# Substitutions in a minibinder against an Actinomycetes monooxygenase

The target is a monooxygenase from Actinomycetes.

Target sequence: MNAAESVGPVLHATPFARKVIAAIQDENEQVTVQDEGAYIRVLSPRICRLSRVGLEAATGVNVRFPGELEVVMSSFTGAMRLTEDDAIWQLAEDPW

Starting binder sequence: SYYFYNDADMIKVIENALEILDDENATLEELRAAGLMFTQVLVNLGDEVEMYFDEDGRPIIETDDGNVYDEEAAKKYLEEELKKLQ

A model of the two together, with the target as the first chain:
Amino acid sequence: MNAAESVGPVLHATPFARKVIAAIQDENEQVTVQDEGAYIRVLSPRICRLSRVGLEAATGVNVRFPGELEVVMSSFTGAMRLTEDDAIWQLAEDPW
Amino acid sequence: SYYFYNDADMIKVIENALEILDDENATLEELRAAGLMFTQVLVNLGDEVEMYFDEDGRPIIETDDGNVYDEEAAKKYLEEELKKLQ
Repeated sequence: MNAAESVGPVLHATPFARKVIAAIQDENEQVTVQDEGAYIRVLSPRICRLSRVGLEAATGVNVRFPGELEVVMSSFTGAMRLTEDDAIWQLAEDPW
Repeated sequence: SYYFYNDADMIKVIENALEILDDENATLEELRAAGLMFTQVLVNLGDEVEMYFDEDGRPIIETDDGNVYDEEAAKKYLEEELKKLQ
């Protein structure tokens, strides 16, 4: 967080998480995917966006959003904003 | 969109979060998991939320209407919500 300028979710390595990653890659330009075995770290410079619509396009089915995302997300980098339509990770605001 | 939760699933999530929040020895990893459970409940009830971490690494959750939840506030909210569902 302090020196890092990238943000995004840390996901369990499941087939659904691969769809989440594909949707994130479609919605963001410079996504780094770090496969750590049981976990996959997804990083985008300064902001990472994921829409329910984009995830449903990647999976081909309706998704209970953000609930199904949260089932596979073990942690995240940055500050996370959640709505029924979007999950957004961005650099944490400077508290001071 | 079709919601992930029914009442039974939401009650279980609330109970799991409260178990962590009642534990004075909960780790930061456990507190972050409880924070995620809390955001799930809030969004299911129609809120938009932001989750971030304070200087000690503890989760803070804010809703779009301006409420701010630390661990104690989240616990109180979830206890009240659980009573409504039972």

Every structure and outcome here comes from computational prediction, and none has been confirmed by experiment.

## Candidate 1: S1K

Q: The binder's S1 sits in a loop and makes no lasting contact with the target. Is predicted binding up, down or flat after S1K?

A: Flat. Lysine finds no steady partner either, which probably explains why the added charge makes little difference. The starting design remains the template, the best design so far, on which the next candidate is built.

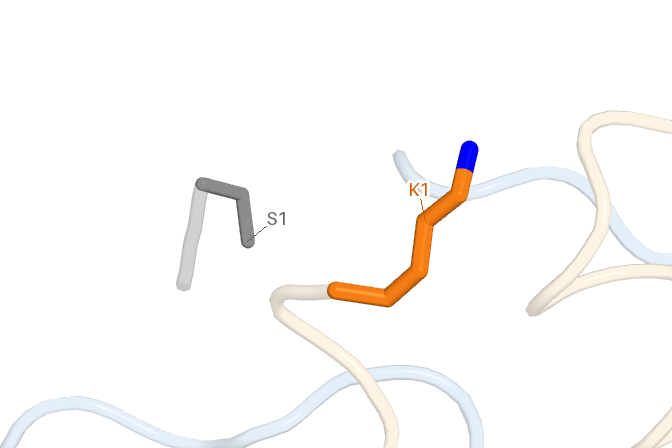
S1K, with the old side chain in gray and the new one in orange; target residues, blue in other close-ups, are too distant to appear. These views use one predicted model apiece and draw its polar contacts as dashes; only those that persist from model to model count as bonds in the text.

## Candidate 2: D9E

Q: D9, in the binder's first helix, has no steady partner on the target. Could D9E boost modelled affinity?

A: Yes, the prediction favors it. E9 forms a salt bridge with the target's R64, and the binder's L36 now rests against target M73. Glutamate is one carbon longer than aspartate, which likely brings the same charge within reach of the arginine. D9E joins the template.

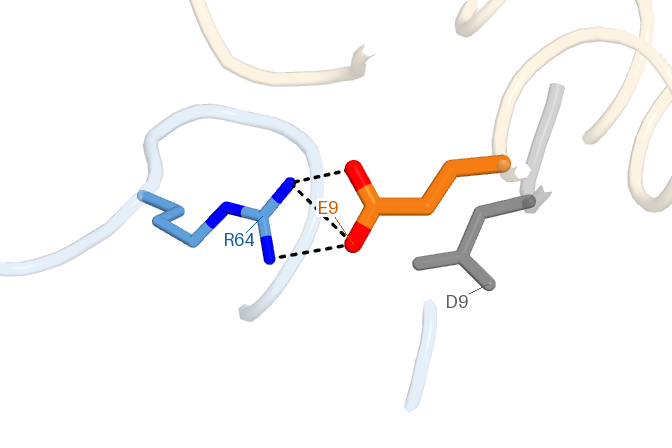
D9E beside the target's R64.

## Candidate 3: E50L

Q: E50, on the binder's first strand, lies against the target's A79. Would one expect the E50L variant to bind less well than the template?

A: No, one would expect far better binding. L50 nestles against target R81 and W96, and a hydrogen bond appears between binder E29 and target Y39. The tryptophan ring and the arginine's hydrocarbon stem offer a nonpolar surface, which plausibly suits leucine better than a carboxylate that prefers water. E50L is carried forward.

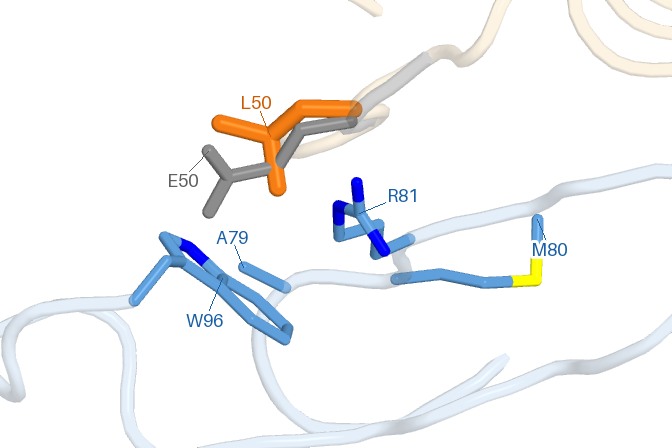
E50L with target residues A79, M80, R81 and W96.

## Candidate 4: L50Q

Q: The binder's L50 touches target R81 and W96. Is modelled binding lower or higher after L50Q?

A: Much lower. Glutamine only grazes target A79, M80 and R81, and binder E29 loses its hydrogen bond. Both charged glutamate and neutral glutamine trail leucine, so this spot appears to reward nonpolar packing, beyond the mere removal of charge. The template keeps L50.

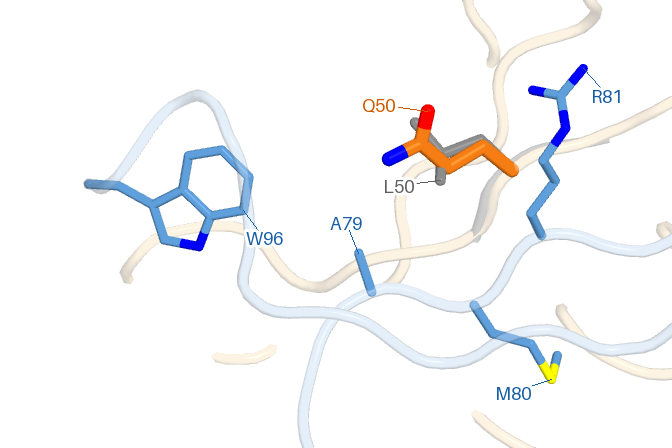
L50Q with target residues A79, M80, R81 and W96.

## Candidate 5: V49W

Q: V49, on the same binder strand, touches the target's L82 and shares a backbone hydrogen bond with it. Does V49W reduce predicted affinity?

A: Yes, sharply. The variant cannot be placed reliably on the target, so its contacts are uncertain. Tryptophan may be too bulky to let the two strands pair, whereas valine is compact and well suited to strands. V49 stays.

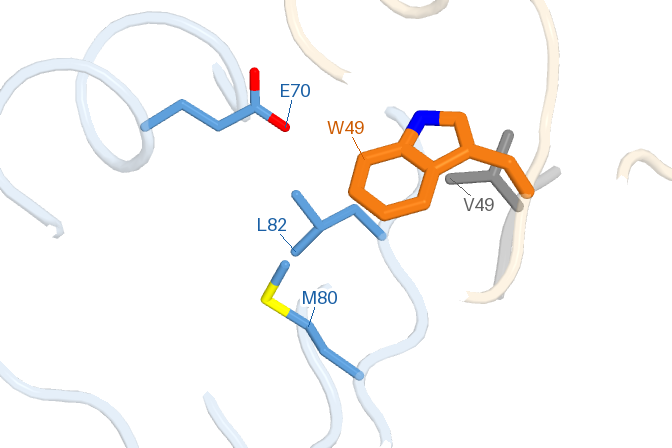
V49W with target residues E70, M80 and L82.

## Candidate 6: Q40H

Q: Q40, in the binder's second helix, lies against target G67 and hydrogen-bonds to target E70. Up, down or flat: where does computed binding go after Q40H?

A: Flat. Histidine keeps the glycine contact but drops the bond to target E70, and binder E29's bond goes too. These hydrogen bonds may be worth little, as is common where water competes for the same groups. The template is unchanged.

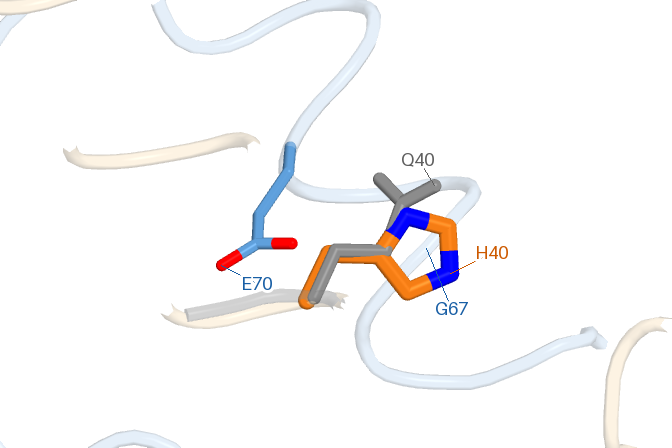
Q40H next to the target's G67 and E70.

## Candidate 7: E9D

Q: The binder's E9 forms a salt bridge with target R64. Could E9D, a return to aspartate, boost computed binding?

A: No, it is predicted to weaken it. D9 has no steady contact, and binder E29's hydrogen bond is also lost. This mirrors D9E and supports the idea that the acid needs enough length to reach its partner. E9 is retained.

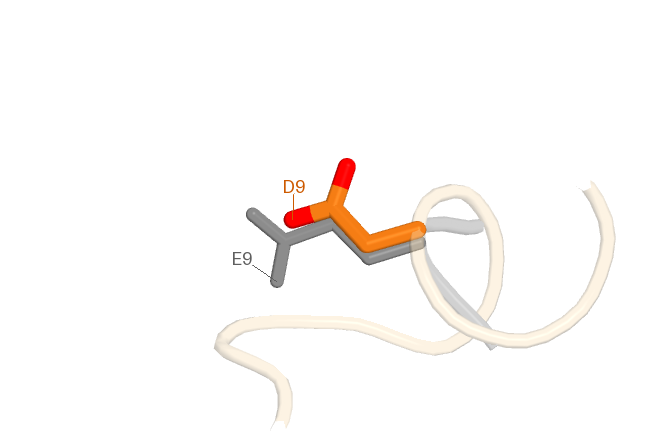
E9D, with no target residue near enough to be drawn.

## Candidate 8: Y5R

Q: Y5, in the binder's opening loop, leans on the target's R64. Is the Y5R variant expected to bind less well than the template?

A: Yes, weaker binding is predicted. R5 still touches target R64, but two positive charges now sit close together and probably repel. Elsewhere, binder Q40 gains packing against target E70, while binder E29 loses its bond. The template keeps Y5.

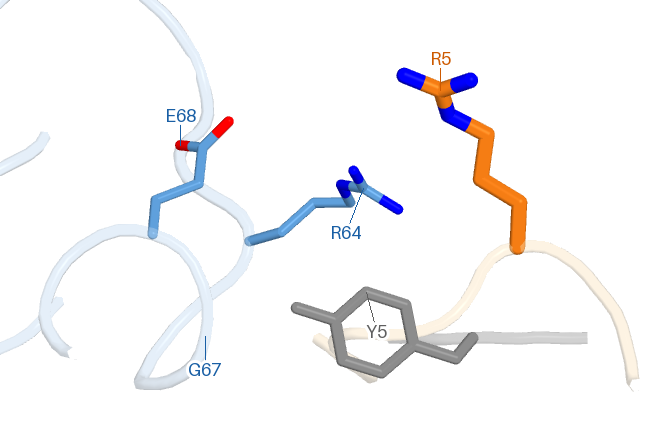
Y5R with target residues R64, G67 and E68.

## Candidate 9: M51I

Q: M51, on the binder's first strand, presses against target F76 and M80 and hydrogen-bonds to the latter, backbone to backbone. Does M51I reduce modelled affinity?

A: No, it leaves it about as is. Isoleucine preserves these contacts, perhaps because it is both nonpolar and comfortable in a strand. Other contacts shift with no net effect: binder E48 meets target R81 and W96, for example, while binder D64 loses its salt bridge. M51 stays.

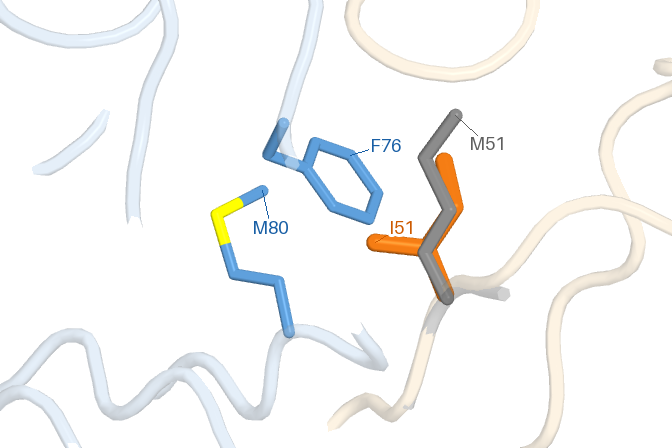
M51I against the target's F76 and M80.

## Candidate 10: F53Y

Q: Farther along that strand, the binder's F53 contacts target F76. Is predicted binding lower or higher after F53Y?

A: Neither; it is essentially the same. Tyrosine meets the same phenylalanine and gains no new target contact, suggesting that the ring does the work and the hydroxyl is merely tolerated. The template keeps F53.

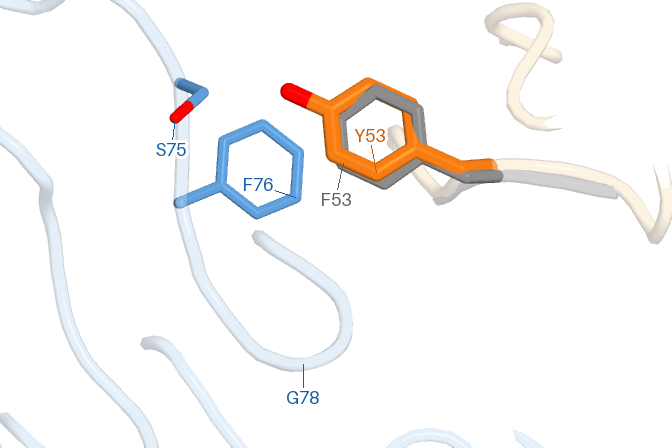
F53Y with target residues S75, F76 and G78.

## Candidate 11: E29K

Q: E29, in the binder's second helix, hydrogen-bonds to target Y39. Is expected binding up, down or flat after the charge reversal E29K?

A: Flat. Lysine also bonds to target Y39. A tyrosine hydroxyl can both donate and accept hydrogen bonds, which may be why either charge serves. E29 remains.

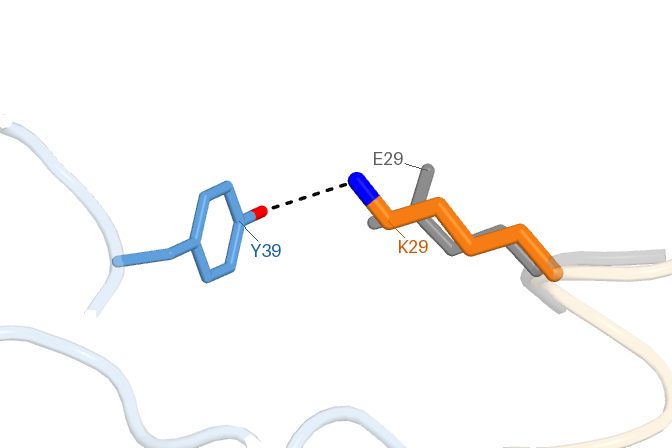
E29K beside the target's Y39.

## Candidate 12: D64S

Q: D64, in a binder loop, makes a salt bridge with target R81. Could D64S strengthen modelled binding?

A: No, binding is predicted to stay level. Serine gives up the bridge and touches target W96, while binder E29 and L36 lose their contacts with target Y39 and M73. The new contact may offset the losses, or the bridge may contribute little. The template is unchanged.

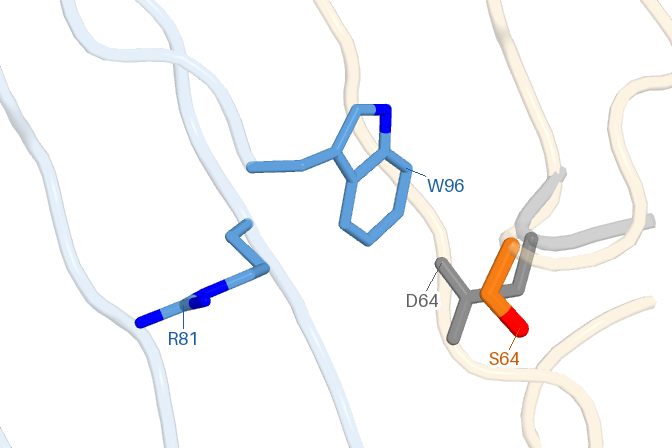
D64S with the target's R81 and W96.

## Candidate 13: M51L

Q: The binder's M51 sits against target F76 and M80. Would one expect the M51L variant to bind less well than the template?

A: Yes, far weaker binding is expected. Yet leucine keeps both partners and the backbone hydrogen bond. Binder E29, L36 and D64 lose contacts, but similar losses accompany D64S without harm, so the contacts do not explain the drop. Since isoleucine is tolerated, side-chain shape may matter. M51 stays.

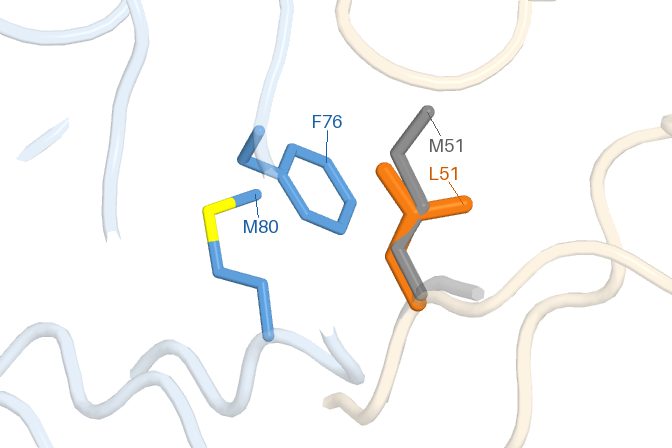
M51L against the target's F76 and M80.

## Candidate 14: M51N

Q: M51N puts a short polar side chain where the binder's methionine meets target F76 and M80. Does it reduce computed affinity?

A: Yes, greatly. Asparagine retains the backbone bond and touches target F76, as binder L36 now does, but no longer packs against target M80. Binder E29's bond also disappears. An amide probably fits this nonpolar patch poorly, although leucine shows that being nonpolar is not enough. The template keeps M51.

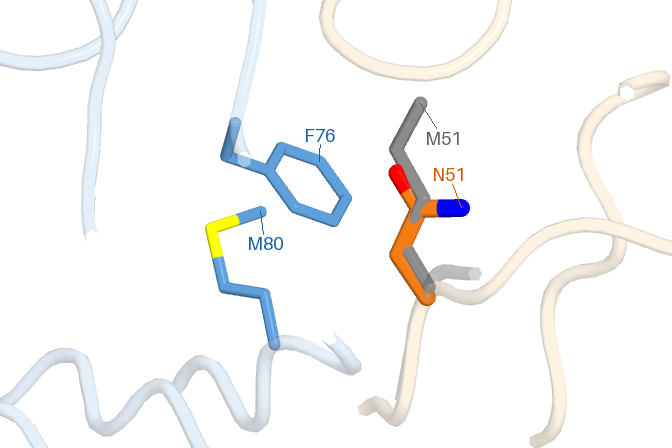
M51N against the target's F76 and M80.

## Candidate 15: L36V

Q: L36, in the binder's second helix, rests on target M73. Is modelled binding lower or higher after L36V?

A: Much lower. Valine touches both M73 and E70 on the target, while binder Q40 rearranges its contacts and binder Y5 leaves target R64. The contacts offer no clear cause. Valine is shorter and less at home in helices than leucine, so it may alter how the helix sits. L36 is retained.

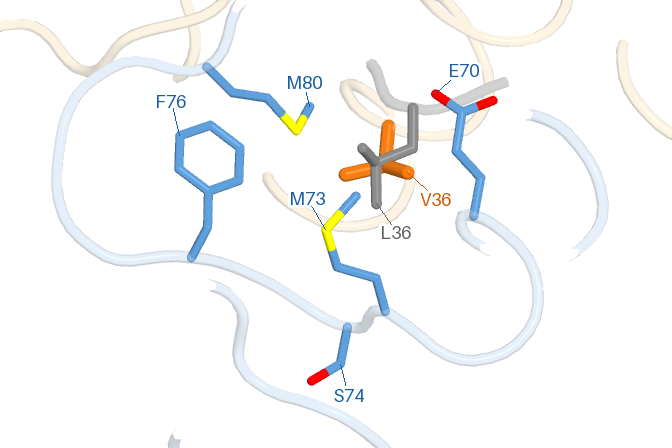
L36V with target residues E70, M73, S74, F76 and M80.

## Candidate 16: Q40L

Q: The binder's Q40 touches target G67 and hydrogen-bonds to target E70. Does predicted binding go up, go down or stay flat after Q40L?

A: Up. Leucine lies across target P66, G67 and E70. Binder F4 and Y5 now reach target G67, with Y5 leaving target R64, and binder T39 trades its bond to target E70 for contact with target L82. Covering this patch with a nonpolar side chain seems worth more than the lost hydrogen bonds. Q40L enters the template.

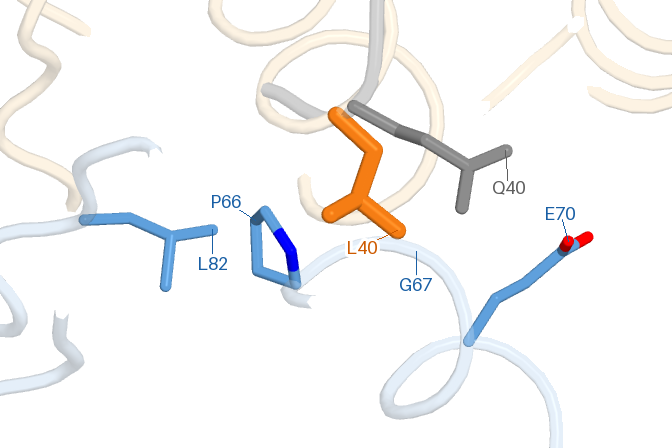
Q40L with target residues P66, G67, E70 and L82.

## Candidate 17: F4V

Q: F4, in the binder's opening loop, spreads over target R64, F65, P66 and G67, and its backbone hydrogen-bonds to that arginine. Could F4V boost predicted affinity?

A: No, modelled binding stays about level. Valine keeps the backbone bond but loses the ring's packing. The ring may be dispensable, or shifts elsewhere, such as binder R32 meeting target S75, may compensate. F4 stays.

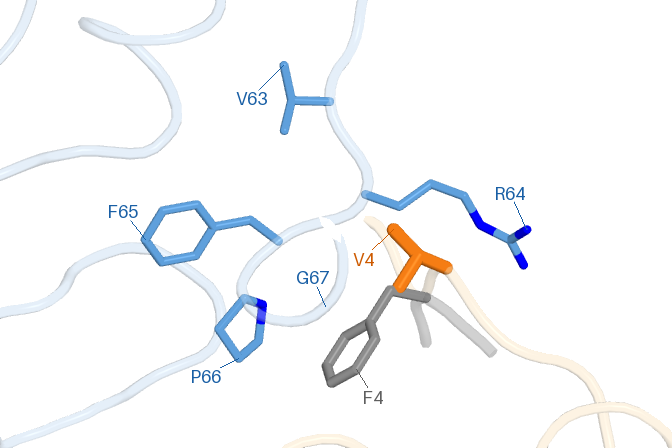
F4V with target residues V63, R64, F65, P66 and G67.

## Candidate 18: Y5R with L40 in place

Q: The binder's Y5 now touches target G67 and hydrogen-bonds to its backbone and to target E70. Is the Y5R variant expected to bind less well than this newer template?

A: Yes, weaker binding is predicted here too. Arginine gives up those contacts and settles beside target R64, while binder F4 loses its backbone bond and part of its packing. Repulsion between like charges is a plausible cause on both templates. Y5 is kept.

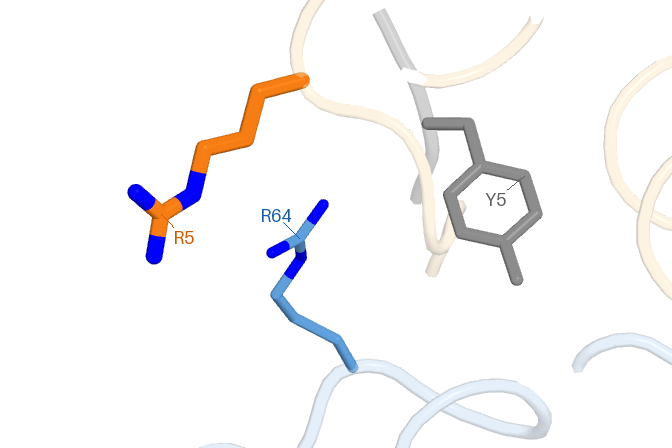
Y5R beside the target's R64.

## Candidate 19: L40I

Q: The binder's L40 covers target P66, G67 and E70. Does L40I reduce predicted affinity?

A: No, it leaves it much as it is. Isoleucine covers the same residues, suggesting that this patch accepts either branching pattern in a nonpolar side chain of this size. The template keeps L40.

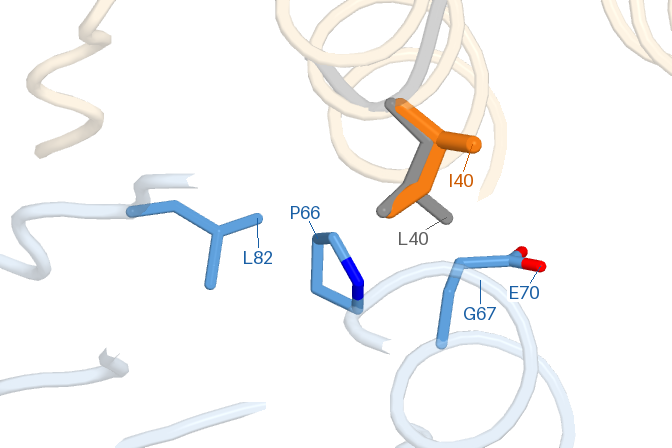
L40I with target residues P66, G67, E70 and L82.

## The final design: D9E, Q40L and E50L

The best design overall is candidate 16, which carries D9E, Q40L and E50L and is predicted to bind far better than the starting design.

Final binder sequence: SYYFYNDAEMIKVIENALEILDDENATLEELRAAGLMFTLVLVNLGDEVLMYFDEDGRPIIETDDGNVYDEEAAKKYLEEELKKLQ

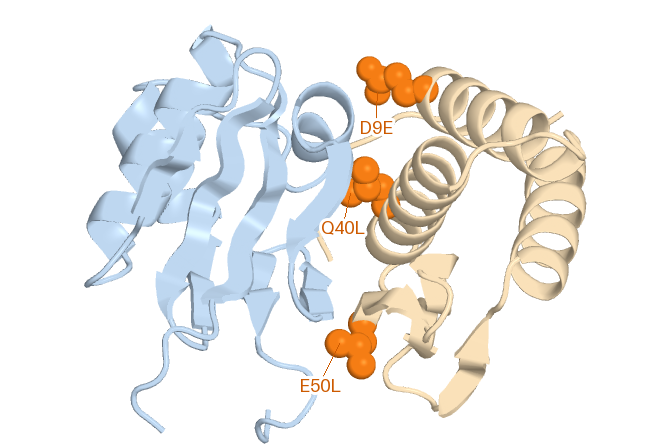
The final complex, with the target in pale blue, the binder in pale orange and the substituted side chains E9, L40 and L50 as orange spheres.

## What this target wants from a binder

The predictions favor a binder strand that pairs with the target's backbone at M80 and L82 and presents well-fitted nonpolar side chains. On the binder, that means compact valine at 49, leucine at 50 against target R81 and W96, and methionine or isoleucine at 51 against target F76 and M80. Phenylalanine and tyrosine serve equally at 53.

In the binder's second helix, they favor leucine at 36 against target M73, and leucine or isoleucine at 40 over target P66, G67 and E70. Near the target's R64, they favor glutamate at binder position 9, long enough for a salt bridge, and tyrosine at 5. Binder positions 1, 4, 29 and 64 each tolerate the one alternative tried.

The largest predicted penalties come from giving the binder tryptophan at 49, glutamate or glutamine at 50, leucine or asparagine at 51, or valine at 36. The predictions also argue against the shorter aspartate at 9, and against arginine at 5, where it meets the target's own positive charge.